# Editing a nanobody against Trichinella dynein light chain

The target is dynein light chain from Trichinella.

Target sequence: MSDHLEKFEKSLSEKYSRNVVILCQEMPNRYVALAVHVAAKGINRELPMEKIVDRIVEACTRAKGHSHWNCIAAPRFGFDVSYAEEYMLQFKIDNHSFLLFRTKEKCGNGEEE

Starting nanobody, numbered sequentially along the chain: QVQLVETGGGLVQAGGSLRLSCAASGRTLSNYHIAWFRQAPGTEREFVALILTNGIKVYADSVKGRFVISRDNDKNMAYLQMNSLKSEDTAIYYCGAISSGSKRIILSSGGISYWGQGTQVTVSS

Nothing here was measured in an experiment: the structures and the effects on binding are all computational predictions.

## The CDR2 and CDR3 contacts

Round 1. What happens when the binder's CDR2 takes the edit I56L?

Prediction: Computed binding goes up. Isoleucine rests against target Y83 and F101, and leucine keeps both while also reaching V81. The two side chains are equally large, so the gain probably comes from shape: leucine branches farther from the backbone. This variant becomes the parent sequence, the best design so far and the basis for further edits.

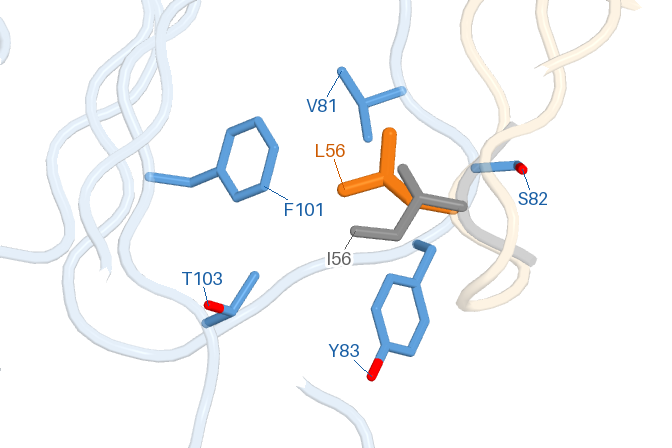
Binder edit I56L near target V81, Y83 and F101, with the old side chain in gray, the new one in orange and target residues in blue. Throughout, dashed lines are the polar contacts of just the one model drawn; a bond that most other predictions lack is treated as absent in the text.

Round 2. How does the binder respond to L107Q in CDR3?

Prediction: The predicted effect is strongly negative, and the parent sequence stays. Binder L107 lies against target I72 and A74 and forms a backbone hydrogen bond with A73. The variant cannot be placed reliably on the target. A likely reason is that glutamine's amide is costly to bury among nonpolar side chains.

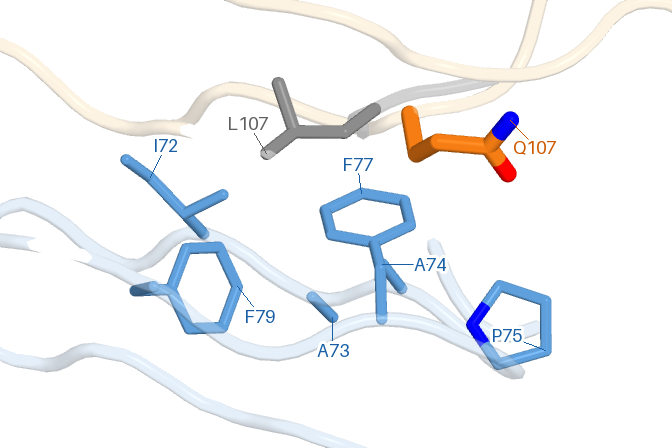
L107Q beside target I72, A73, A74 and F79.

Round 3. What does S100F+R104L+I105R do in CDR3?

Prediction: Computed binding goes down sharply, so the edits are dropped. In the parent sequence, R104 forms a salt bridge with target D54, while I105 touches target I72 and pairs its backbone with C71 and A73. Binder S100 has no lasting contact. Losing the bridge or putting a charge beside I72 could each hurt, but with no dependable model of the variant, the cause stays open.

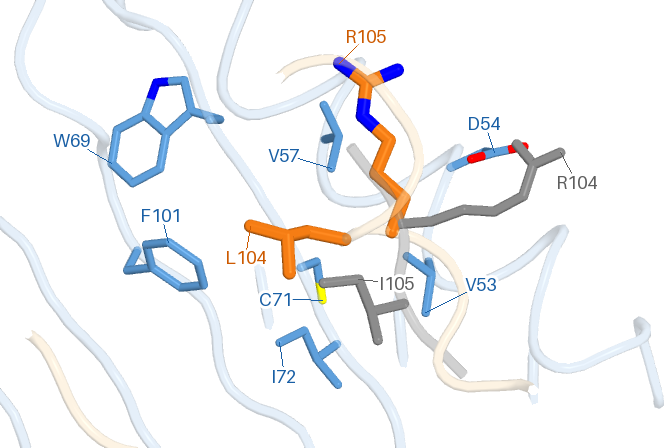
I105R and R104L with target V53, D54, C71 and I72.

Round 4. What follows from N54E+S100L+L107R, spanning CDR2 and CDR3?

Prediction: A large negative effect is predicted, and the parent sequence is retained. Before the edits, binder N54 only grazes target T103, and S100 has no regular partner. Afterward, no convincing bound arrangement emerges. Arginine at 107 would bring a charge to target I72 and A74, which fits the lesson of round 2, although its effect is not isolated here.

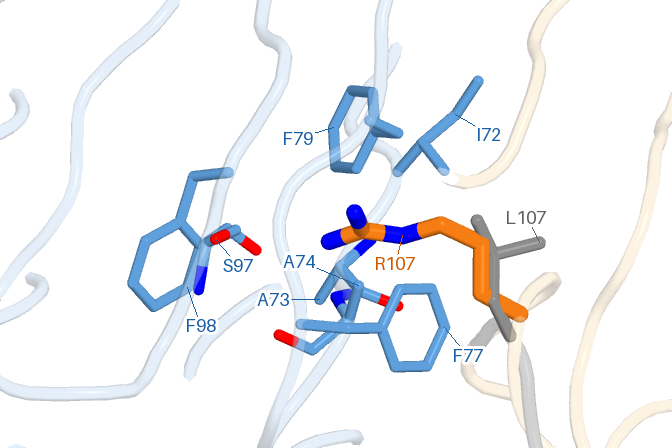
L107R, laid onto the earlier design's pose, near target I72, A74 and F79.

Round 5. Does the CDR3 edit K103R make a difference?

Prediction: Computed binding is essentially unchanged. Both residues form a backbone hydrogen bond with target C71. Arginine trades lysine's contact with target V57 for packing and a hydrogen bond at H68, and binder N54 gains a backbone hydrogen bond to target Y83. New contacts need not add up to a net gain, and the parent sequence keeps lysine.

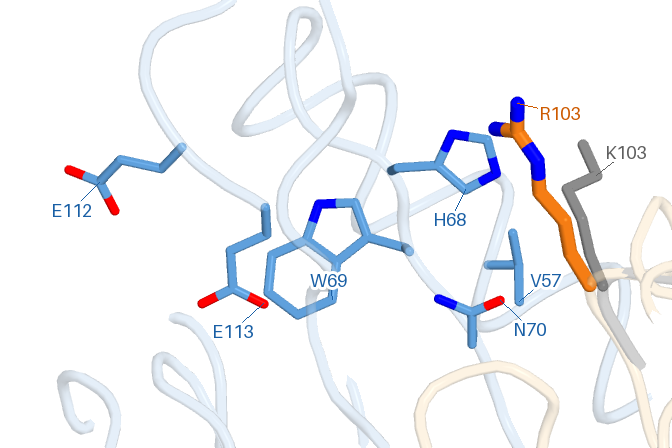
K103R near target V57, H68, W69 and N70.

Round 6. How does L56W+V58S+I105H, again across CDR2 and CDR3, fare?

Prediction: Computed binding goes far down, and none of the edits is kept. All three original side chains make hydrophobic contacts: binder L56 with target V81, Y83 and F101, V58 with target F79, and I105 with target I72. Extra bulk at 56 or polarity at the other two sites may spoil that fit, but the variant's placement is too uncertain to tell.

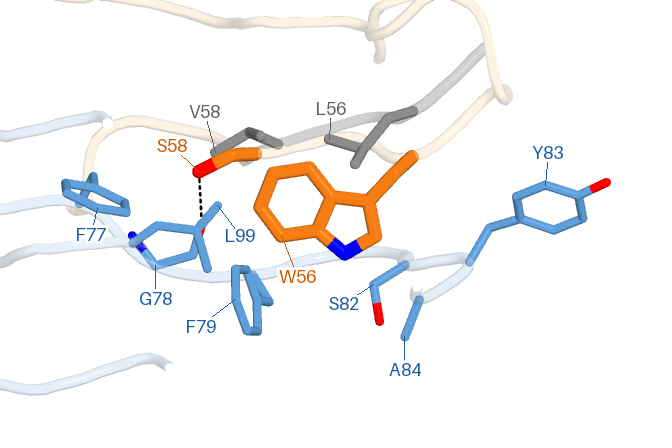
L56W and V58S beside target F79, S82 and Y83.

Round 7. What comes of L50Y+V58T+Y59W, all in CDR2?

Prediction: The predicted effect is heavily negative, leaving the parent sequence in place. Binder L50 normally brushes target I72, V58 meets target F79, and Y59 pairs its backbone with target D80. The variant yields no trustworthy complex. Larger rings could crowd the interface, and position 58 again gains a hydroxyl, but these explanations cannot be separated.

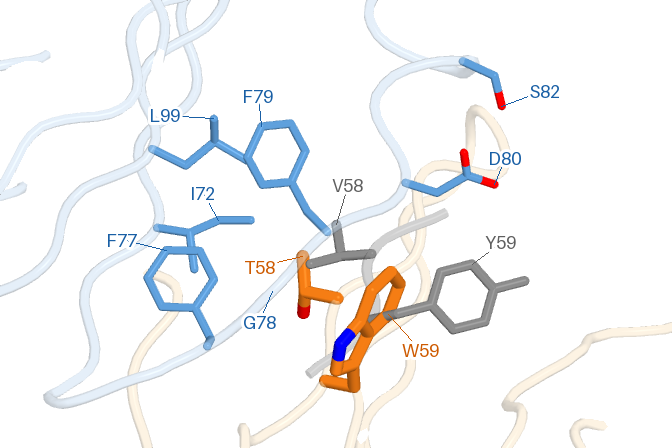
Y59W and V58T with target F79, D80 and S82.

## The target helix and the binder's outlying loop positions

Round 8. What is the effect of N31L+G101N+R104T in CDR1 and CDR3?

Prediction: The predicted effect is positive, and all three edits enter the parent sequence. Binder positions 31 and 101 make no consistent contact before or after. R104 lies along the target helix at E50, V53 and D54, forming its salt bridge with D54. The shorter threonine hydrogen-bonds to D54 and sits against V53 and V57.

Threonine's hydroxyl and methyl groups plausibly suit this mix of acidic and nonpolar residues, though the gain belongs to the whole set. Elsewhere, binder D61 picks up target F79 and binder I106 picks up target P75, while binder K103 loses target V57.

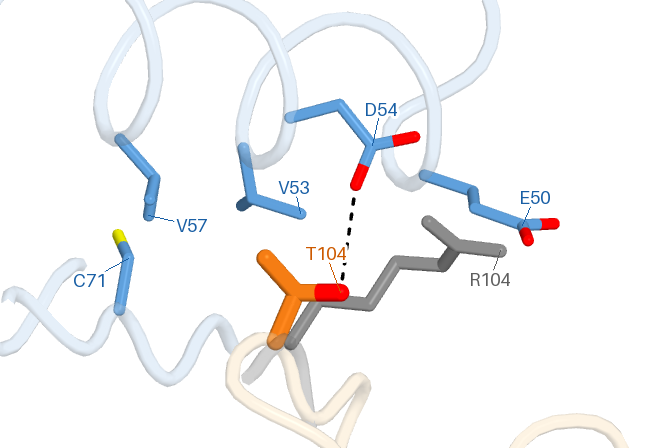
R104T against target E50, V53, D54 and V57.

Round 9. Where does L31N+L56I+T104R, one edit in each CDR, lead?

Prediction: Computed binding goes down, and the edits are discarded. Binder R104 regains the salt bridge with target D54 but gives up V57. Isoleucine at 56 retains only target F101, where leucine in the current parent sequence also reaches V81, Y83 and E85. Position 31 still has no partner. This variant is the starting nanobody plus G101N, so that edit alone does not reproduce the gains so far.

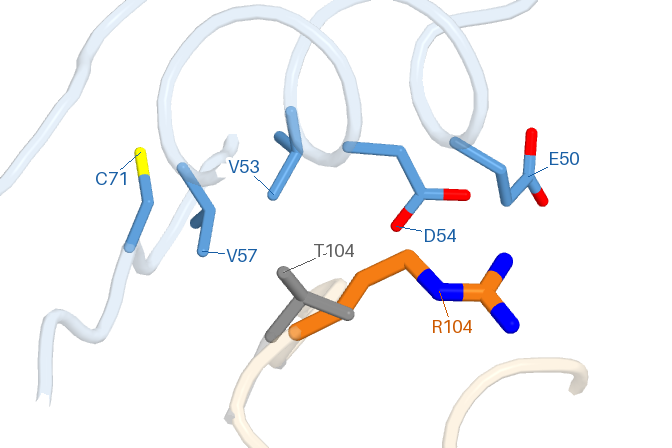
T104R with target E50, V53, D54 and V57.

Round 10. What if CDR1 takes on a negative charge through L31D?

Prediction: The predicted effect is neutral, so L31 stays. Neither leucine nor aspartate holds a contact with the target. That such different side chains fare alike suggests position 31 contributed little in round 8.

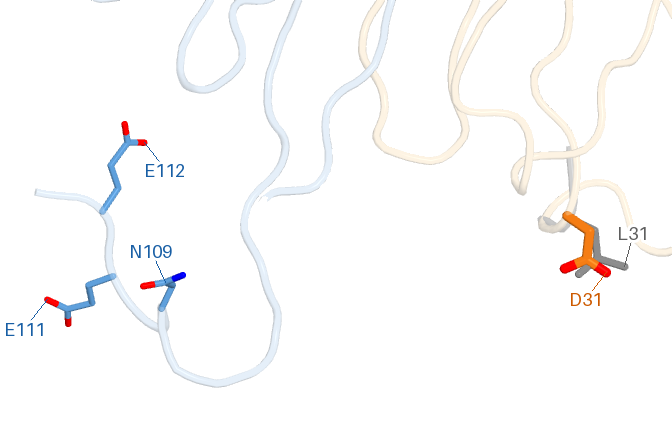
L31D with target N109, E111 and E112.

Round 11. How does I106V in CDR3 compare with the parent sequence?

Prediction: Computed binding holds about level, and the edit is not adopted. Valine, one carbon smaller, keeps the contacts with target M49, E50 and V53 but loses P75. Binder D61 also loses touch with target F79. Either branched nonpolar side chain appears adequate for this end of the helix.

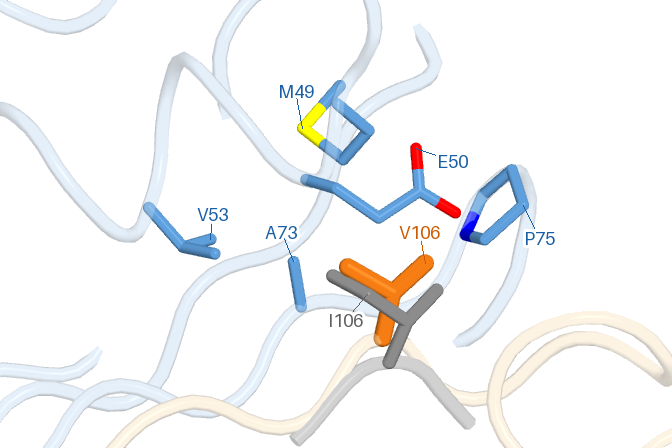
I106V near target M49, E50, V53 and P75.

## Along the target strands and around the rim

Round 12. What does T28S+L31S+Y59F in CDR1 and CDR2 bring?

Prediction: There is no clear change in computed binding, and the parent sequence stands. Binder positions 28 and 31 remain without stable contacts. Phenylalanine at 59 preserves the backbone hydrogen bond with target D80 but lacks tyrosine's contact with S82, and binder D61 again loses target F79. The tyrosine hydroxyl seems dispensable, as one might expect when the hydrogen bond uses the backbone.

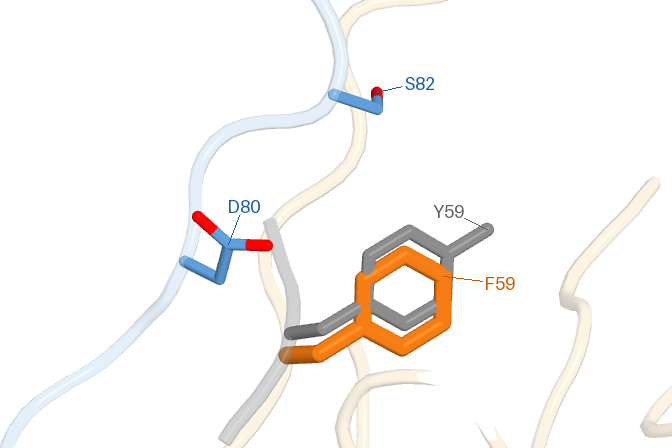
Y59F beside target D80 and S82.

Round 13. How about R27S+T28P+S102T in CDR1 and CDR3?

Prediction: Computed binding stays much the same, and these edits are left behind. Binder positions 27 and 28 do not engage the target, and either residue at 102 only skims target N70. The contact between binder D61 and target F79 disappears once more, at no evident cost.

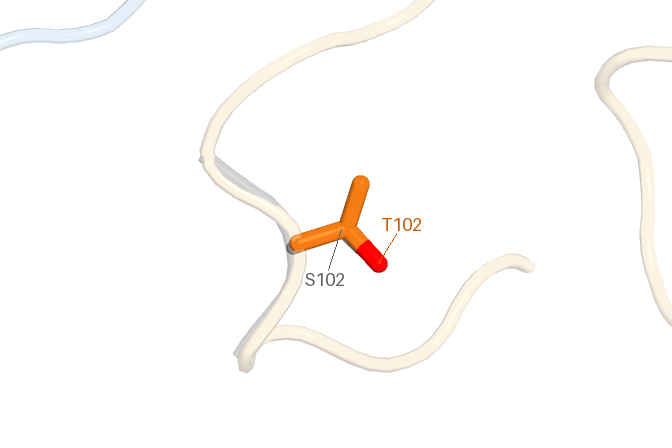
S102T, with no target residue close enough to be drawn.

Round 14. What happens with K103R+I106V+S108V in CDR3?

Prediction: Computed binding goes up, making this the new parent sequence. Binder R103 leans on target H68 and hydrogen-bonds to it while keeping the backbone bond with C71. V106 holds target M49, E50, V53 and P75. At 108, where serine had no stable partner, valine also meets the nonpolar ring of P75.

K103R and I106V were each neutral alone, which makes S108V a tempting explanation. However, it has not been tried by itself, and the edits may work together.

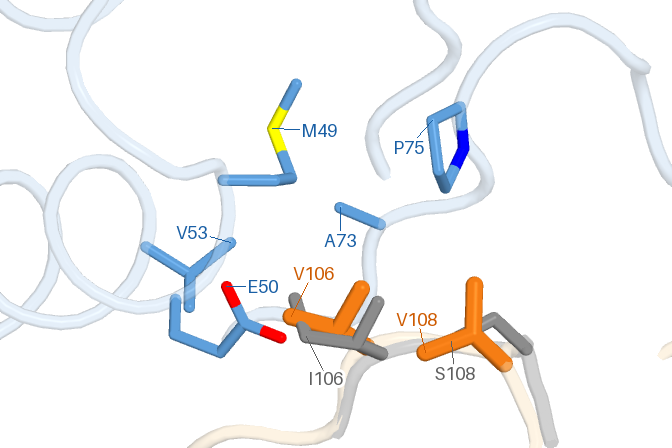
I106V and S108V with target M49, V53 and P75.

Round 15. What is the result of V106T in the same loop?

Prediction: The predicted effect is negative, so valine remains. Threonine has nearly the same shape but replaces a methyl group with a hydroxyl. It keeps target M49 and E50 and loses V53 and P75, although binder L107 gains target F79. Since isoleucine and valine both serve at 106, nonpolar character probably matters more here than exact size.

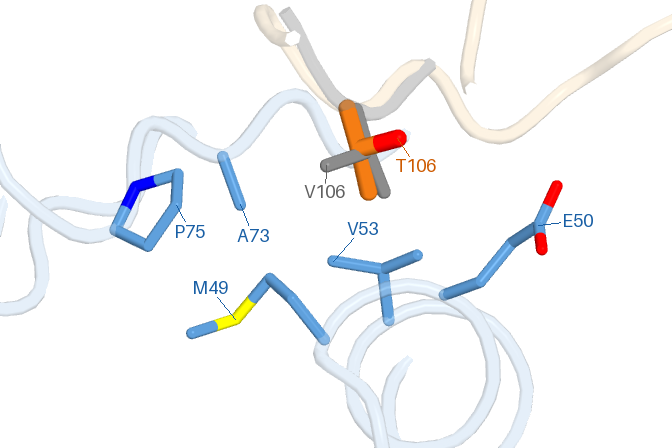
V106T among target M49, E50, V53 and P75.

Round 16. How does CDR3 take an aromatic ring through L107Y?

Prediction: Computed binding goes down steeply, and the edit is rejected. Tyrosine still touches target I72 but loses A74 and the backbone hydrogen bond with A73. Neighboring binder V106 also loses target P75. The ring may be too bulky to fit while the two backbones stay paired.

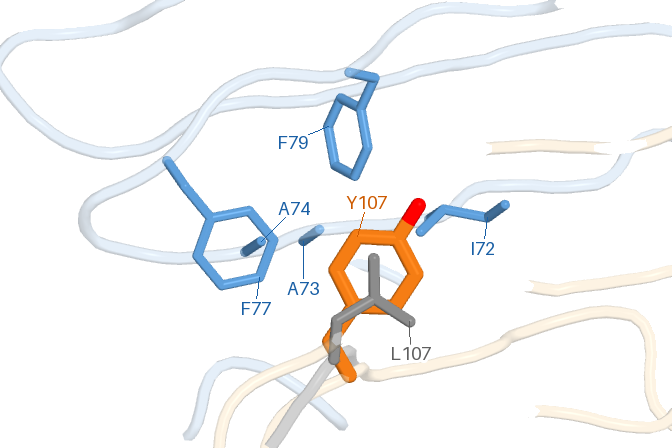
L107Y beside target I72, A73, A74 and F79.

## The whole interface

The best design overall comes from round 14 and carries N31L+I56L+G101N+K103R+R104T+I106V+S108V. Its computed binding is far above that of the starting nanobody, and its interface is modelled with confidence.

Final sequence: QVQLVETGGGLVQAGGSLRLSCAASGRTLSLYHIAWFRQAPGTEREFVALILTNGLKVYADSVKGRFVISRDNDKNMAYLQMNSLKSEDTAIYYCGAISSNSRTIVLVSGGISYWGQGTQVTVSS

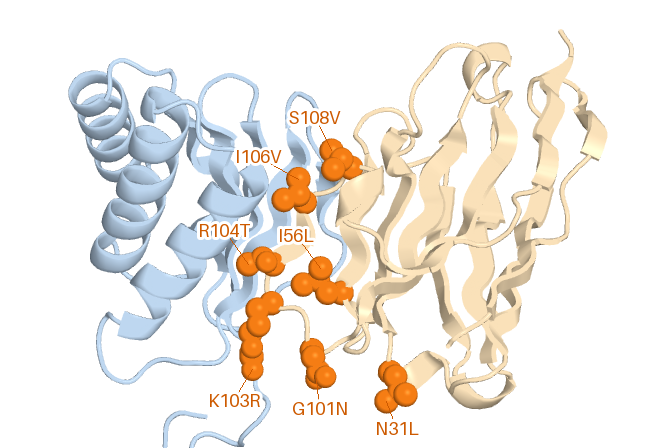
The final complex, with the target in pale blue, the binder in pale orange and side chains that differ from the start as orange spheres.

The predictions favor a binder that pairs its backbone with two stretches of the target. CDR3 positions 103, 105 and 107 bond to target C71 and A73, while binder K57, Y59 and D61 bond to target S82, D80 and G78.

In CDR3, they favor leucine at 107 against target I72 and A74, and valine or isoleucine at 106 against the helix. Threonine at 104, meeting target V53, D54 and V57, and valine at 108, meeting target P75, both belong to favorable combinations. Position 103 accepts lysine or arginine. In CDR2, leucine is preferred to isoleucine at 56, near target V81, and either tyrosine or phenylalanine serves at 59. Binder V58 and I105 are sensibly kept nonpolar, though that evidence comes only from combined edits. The CDR1 positions tried appear to matter little.

Above all, the predictions argue against polar, charged or bulky aromatic replacements at 107, against threonine at 106, and against adding bulk and polarity at several hydrophobic contacts at once.